Designing a nanobody against a bacterial DUF1257 domain-containing protein

Target, the DUF1257 domain-containing protein: MSHFTSIKTQIVEKEYLKQALSDLGHAYQEGNVQIRGYQGIQTPVAIKIPTKNSGYEIGFRQLDNAYEIVADWWGIRDIKQDQFLQQVSQLYAYHAAKAKLEEQGFSLASEETQEGDRLHLVLRRVV

Starting nanobody, numbered sequentially rather than by an antibody scheme: EVQLVESGGGVVQPGGSLRLSCAASGFTFSDYVMSWVRQAPGKGPEWVSSISTSGTLPLYADSVKGRFTISRDNSKNTLYLQMNSLRPEDTALYYCARDSGGFNQGDFDVSSQGTLVTVSS

Predicted structure:
Amino acid sequence: MSHFTSIKTQIVEKEYLKQALSDLGHAYQEGNVQIRGYQGIQTPVAIKIPTKNSGYEIGFRQLDNAYEIVADWWGIRDIKQDQFLQQVSQLYAYHAAKAKLEEQGFSLASEETQEGDRLHLVLRRVV
Amino acid sequence: EVQLVESGGGVVQPGGSLRLSCAASGFTFSDYVMSWVRQAPGKGPEWVSSISTSGTLPLYADSVKGRFTISRDNSKNTLYLQMNSLRPEDTALYYCARDSGGFNQGDFDVSSQGTLVTVSS
């Protein structure tokens, strides 16, 4: 039947998830959509991301209070599961933190001095 | 009309440093993942590094991790590659590329002509 696997995440806020996906350059469709997998089997998701293998997509669907990632990873050749999870989670956390600080009257000034994989964030008071 | 123009290549001794720049025009630079790619003499293209649209997430090939730093300045429409601790095997034509398909998909629809980096000895 299904080669779909589900990965639970700590992602709760759809807006920050969408910002993370945009930051990664991923196109996505939201709403009442379905992803496809092995033999054209489909499952409903809230957010759908196409892949290079036509007929295989990645989805986010809400379970309880958080999103889970759903895909048939066997058919997905261009995106690695662990890398995708790590990248989305990292950027979700960044956008969530940024929004929280902006709510408190700060802005993130990206005077970035990068040390390898690290990002140095600079805060400025907006008003 | 879409253009990517790189600069900063040259000849350097092993252990030296170079900084490459890539100026973008003709498109909304901040909407795109950007990458550096290199091609050594007689070899096919090798992905070097990519950076998210906001500049918050860099990704590196294992061969350059810890030595190279990708960055971008979206206010100046410019992509950078800081190359430290250079080795003879880093000798290649380096070019920047716009990623049309998103992070980790490797579909570059626009690239620069390239700047030669030679690490001699």

All structures and outcomes here are computed predictions, and none comes from a laboratory measurement.

1. Problem: Each step edits the parent sequence, the best binder so far, initially the starting nanobody. Binder G102 grazes target L24, G25 and H26. What does G102M do? Solution: It is expected to hurt, so the parent sequence stays. No reliable pose emerges, perhaps because this spot needs glycine's small size or flexibility.

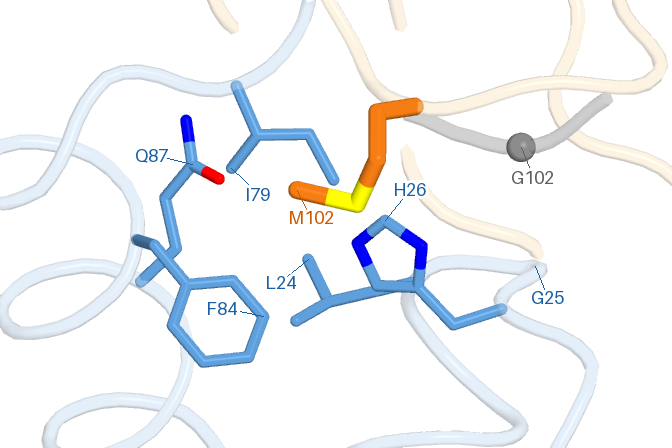
G102M laid onto the parent's pose near target L24, G25 and H26, with the old side chain gray, the new one orange and target residues blue. Dashes in these pictures mark polar contacts in a single prediction; the description keeps to bonds found in a majority of the models.

2. Problem: Binder S52 rests against target D23 and hydrogen-bonds to it, while binder D107 forms a salt bridge with target K52. How does S52T+D107K fare? Solution: The pair is expected to hurt and is dropped. Its placement is uncertain. Threonine might crowd D23, or lysine might repel K52, but the two effects cannot be separated.

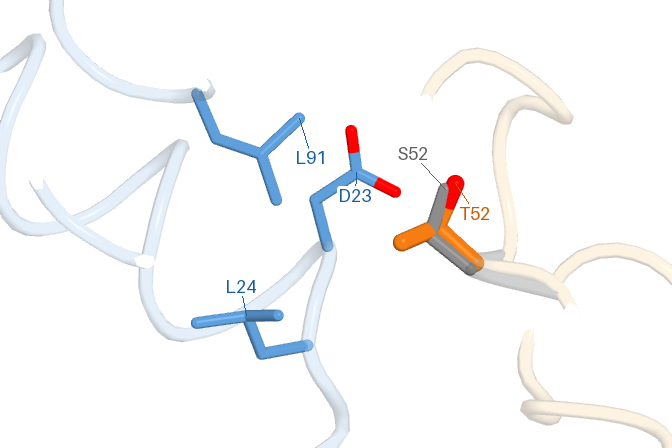
S52T laid onto the parent's pose, with target D23, L24 and L91.

3. Problem: Binder P58 makes no consistent target contact. Does P58N matter? Solution: Little difference is expected, and proline stays. The pose shifts, and binder T53 and S54 each lose a backbone hydrogen bond to target D23, at no evident cost.

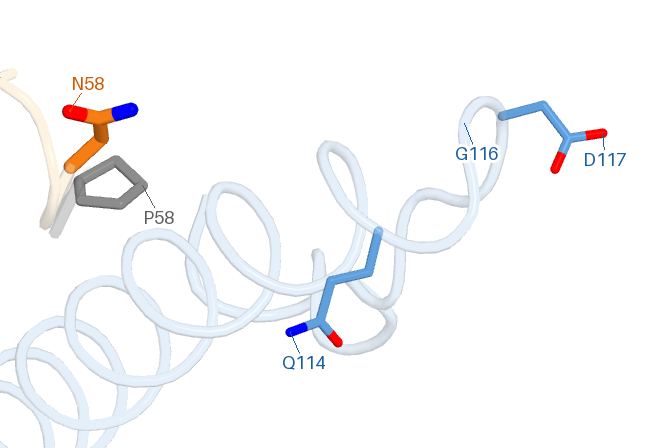
P58N with target Q114, G116 and D117.

4. Problem: Binder S54 hydrogen-bonds to target D23 through backbone and side chain, and binder L57 lies against target Q87 and L91. What follows from S54T+L57N? Solution: Together the edits are expected to hurt, and neither is kept. No dependable complex is predicted. Crowding at D23 or the loss of nonpolar contact with L91 could be responsible.

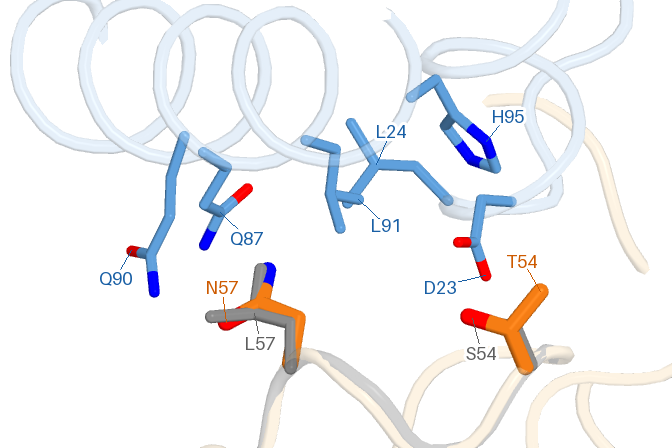
S54T+L57N laid onto the parent's pose, with target D23, Q87 and L91.

5. Problem: Binder G55 has no lasting contact with the target. What about G55L? Solution: Leucine is expected to hurt and is set aside. There is no trustworthy pose to explain why, though a branched, hydrophobic residue may suit this loop's shape poorly.

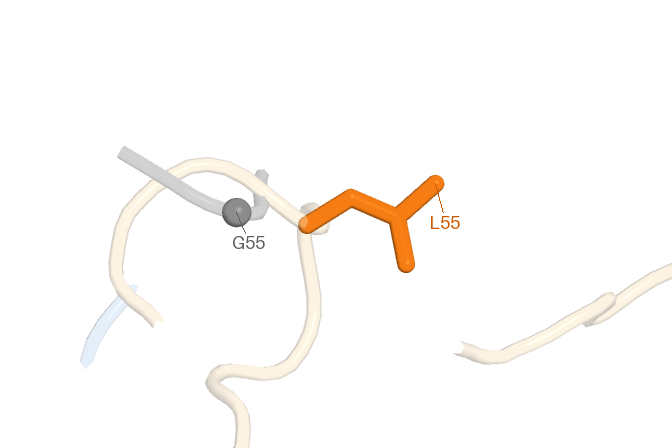
G55L, with no target residue close enough to draw.

6. Problem: Binder N104 hydrogen-bonds to Q87 on a target helix. What is the effect of N104P? Solution: Asparagine stays, as the edit is expected to hurt. The binder cannot be placed reliably. Proline removes the side-chain amide and constrains the backbone, and either could matter.

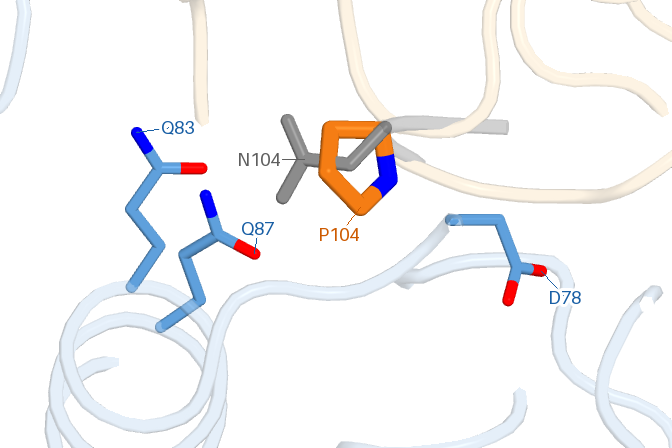
N104P with target D78, Q83 and Q87.

7. Problem: Binder G55 still lacks a regular target partner. How does G55N compare with the parent sequence? Solution: It is expected to be neutral and is not adopted. N55 brushes target E111 and T113. Binder T53 gains a hydrogen bond to the target S22 backbone, while it and binder S54 lose some bonding to target D23. Asparagine readily adopts glycine-like backbone shapes, which may explain why it is tolerated where leucine is not.

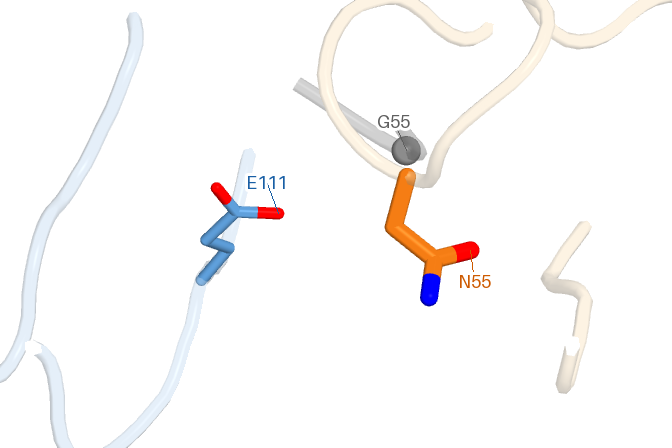
G55N with target E111.

8. Problem: Binder L59 lightly touches target Q87, and binder G102 skims target L24, G25 and H26. What does L59N+G102L do? Solution: This combination is expected to hurt and is discarded. Its pose is unresolved. As in step 1, bulk at 102 may be the trouble, although L59N could contribute.

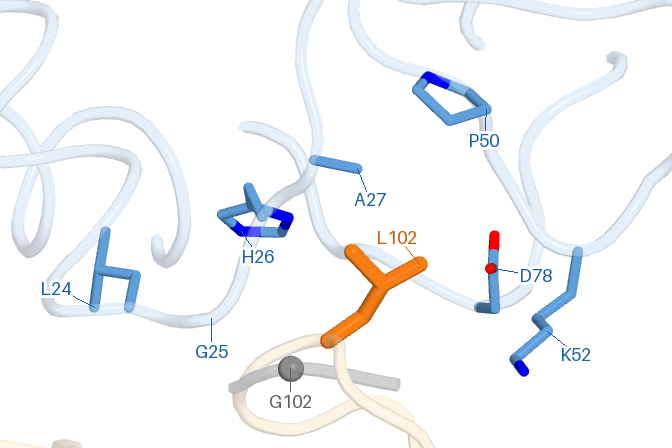
G102L with target L24, G25, H26 and K52.

9. Problem: Binder Q105 hydrogen-bonds to target D78 and, through its backbone, to target K52. How does Q105E fare? Solution: Glutamate is expected to hurt, so glutamine remains. No convincing pose is found. Replacing a hydrogen-bond donor with a negative charge beside acidic D78 is a plausible cause.

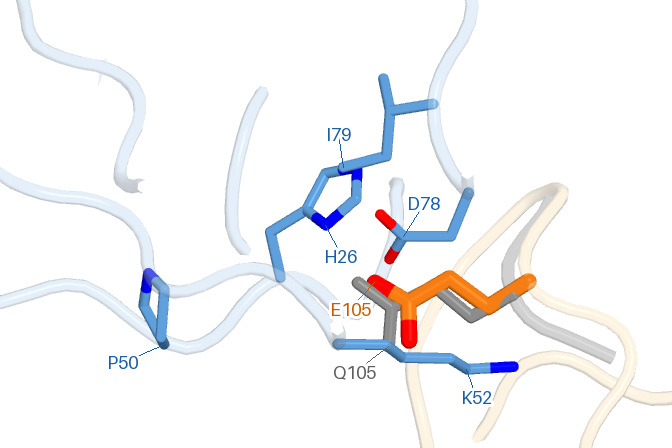
Q105E with target H26, K52, D78 and I79.

10. Problem: Binder D107 lies against target K52 in a salt bridge. What happens with D107N? Solution: No real change is expected, and the parent sequence stands. N107 still touches K52 without the charge pairing, suggesting that the salt bridge contributes little.

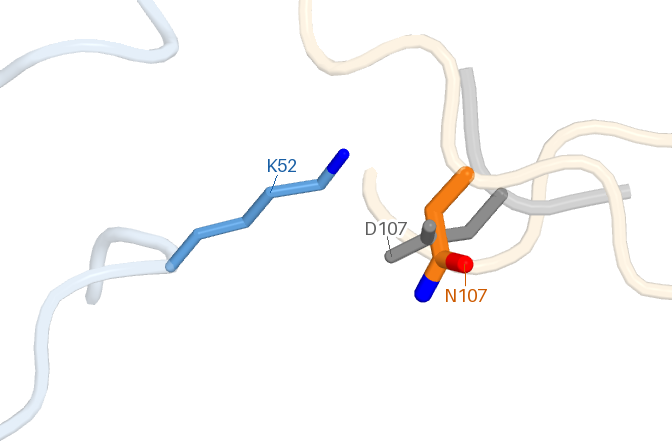
D107N with target K52.

11. Problem: Binder Q105 links two target loops by hydrogen bonds to K52 and D78. What does Q105P bring? Solution: It is expected to hurt and is not retained. The modelled arrangement is unreliable. Both proline and glutamate lack glutamine's side-chain donor, a possible shared cause, and proline may also distort the loop.

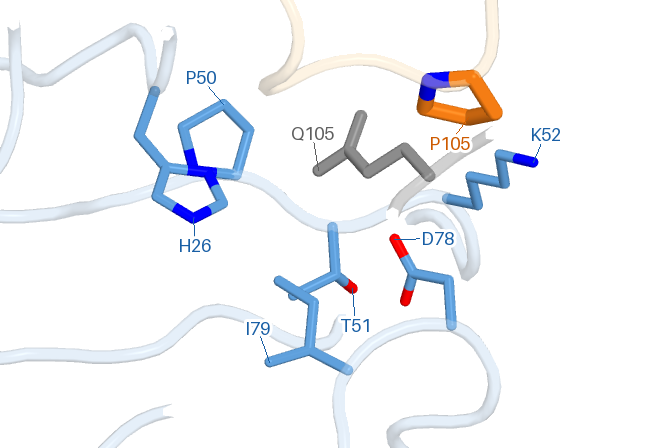
Q105P laid onto the parent's pose, with target H26, K52 and D78.

12. Problem: Binder I51 has no persistent target contact. Does I51N make a difference? Solution: The edit is expected to hurt, and isoleucine stays. The pose is uncertain, and contacts do not explain the result. Isoleucine may support the nanobody's own core beneath the adjoining loop.

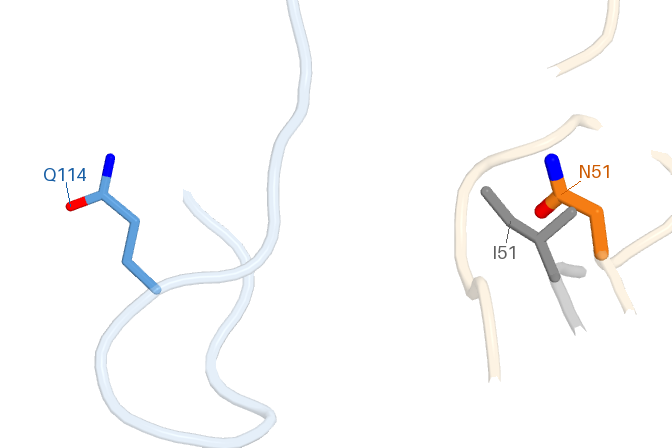
I51N with target Q114.

13. Problem: Binder V33 just reaches target D23, L24 and G25. What comes of V33G? Solution: Removing the side chain is expected to hurt, so valine is kept. No clear binding arrangement emerges. Valine may brace nearby binder loops despite its slight target contact.

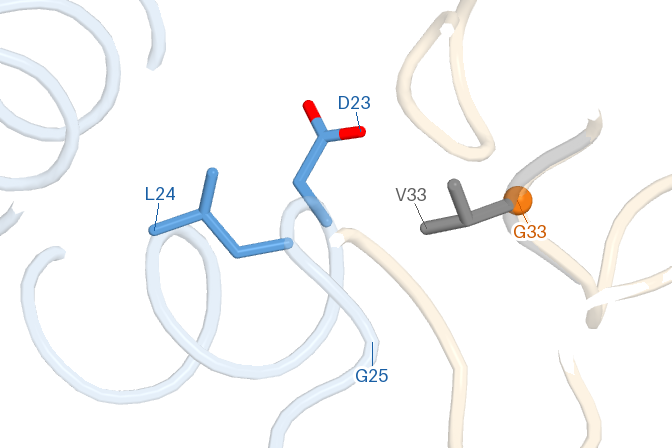
V33G laid onto the parent's pose, with target D23, L24 and G25.

14. Problem: Binder T56 sits against target Y94 and L119. How does T56I fare? Solution: It is expected to help greatly and enters the parent sequence. I56 keeps both contacts and adds target L91 and E111. Isoleucine retains threonine's branching but replaces the hydroxyl with a larger nonpolar group, which probably suits this mostly hydrophobic patch.

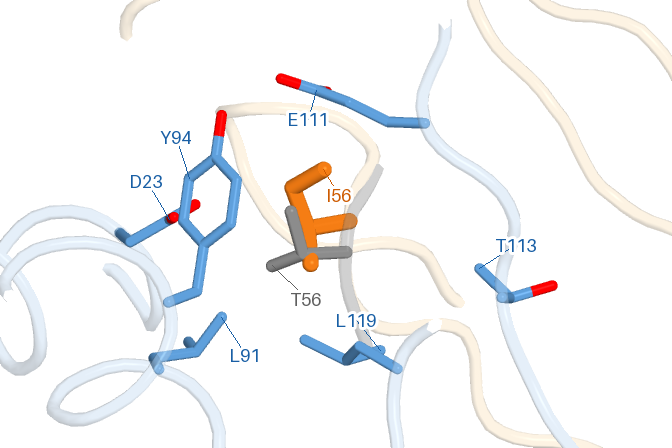
T56I with target L91, Y94, E111 and L119.

15. Problem: Binder T53 nestles against target D23, hydrogen-bonding through backbone and side chain, while binder G106 grazes target K52. What does T53K+G106P do? Solution: The pair is expected to help, and both edits carry forward. K53 keeps the backbone bonds to D23, loses the side-chain one, and touches target S22, bonding to its backbone. The backbone of P106 bonds to K52. Binder N104 gains a hydrogen bond to target H26 and contact with target I79, while binder D107 loses its salt bridge. The new contacts may outweigh the losses, but neither edit can be credited alone.

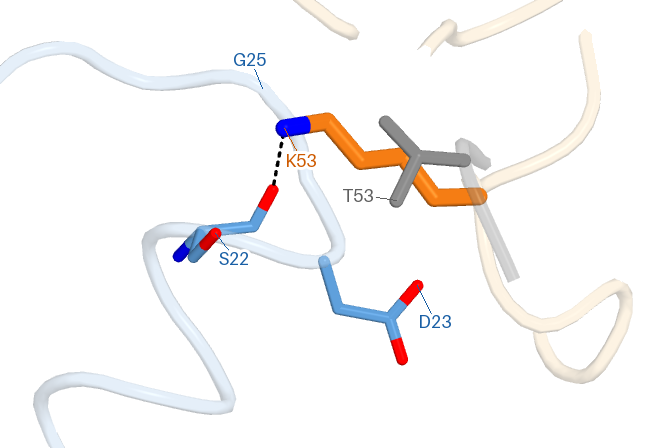
T53K with target S22, D23 and G25.

16. Problem: Binder P106 hydrogen-bonds through its backbone to target K52. What is the effect of P106W? Solution: Tryptophan is expected to help and joins the parent sequence. The backbone bond persists. Binder N104 leaves target H26 and bonds to target Q83, and binder Q105 settles against target D78. The ring makes no evident target contact, so it may act by reshaping the loop.

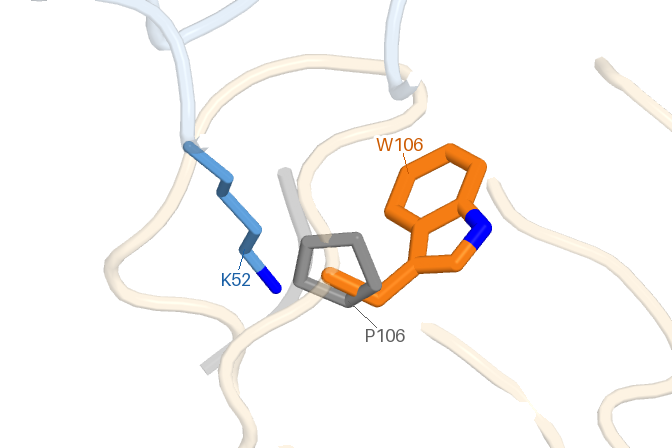
P106W with target K52.

The best design overall carries T53K+T56I+G106W. Its interface is confidently modelled, and it is predicted to bind far better than the start.

Final sequence: EVQLVESGGGVVQPGGSLRLSCAASGFTFSDYVMSWVRQAPGKGPEWVSSISKSGILPLYADSVKGRFTISRDNSKNTLYLQMNSLRPEDTALYYCARDSGGFNQWDFDVSSQGTLVTVSS

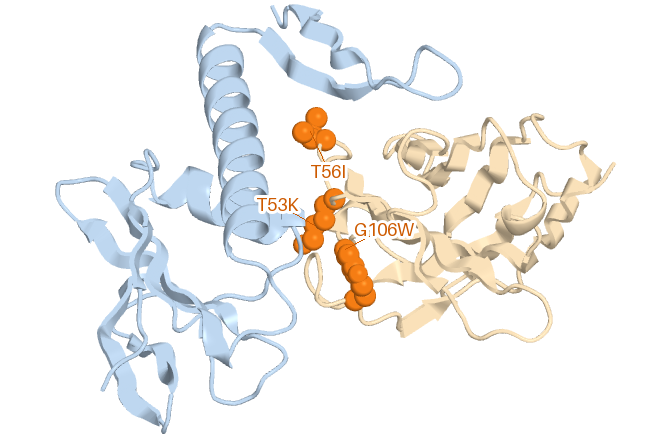
The final complex, with the target pale blue, the binder pale orange and side chains that differ from the start as orange spheres.

The predictions favor an interface carried by two binder loops. In the first, small hydroxyl side chains at S52 and S54, with the backbones of 53 and 54, hold target D23, while binder K53 also reaches target S22. Hydrophobic side chains suit the next stretch: binder I56, the clearest gain, covers target L91 and Y94, and binder L57 meets target Q87 and L91.

In the second loop, aromatic F103 lies against target L24 and Q87, though no substitute is tested. Neutral amides are favored beside it, with binder N104 bonding to target Q83 and Q87, and binder Q105 to target H26, P50, K52 and D78. Tryptophan is preferred at binder 106, and the negative charge at 107 appears dispensable. Within the binder, the predictions argue against bulk at 102, proline at 104 or 105, glutamate at 105, leucine at 55, and giving up the nonpolar side chains of V33 or I51.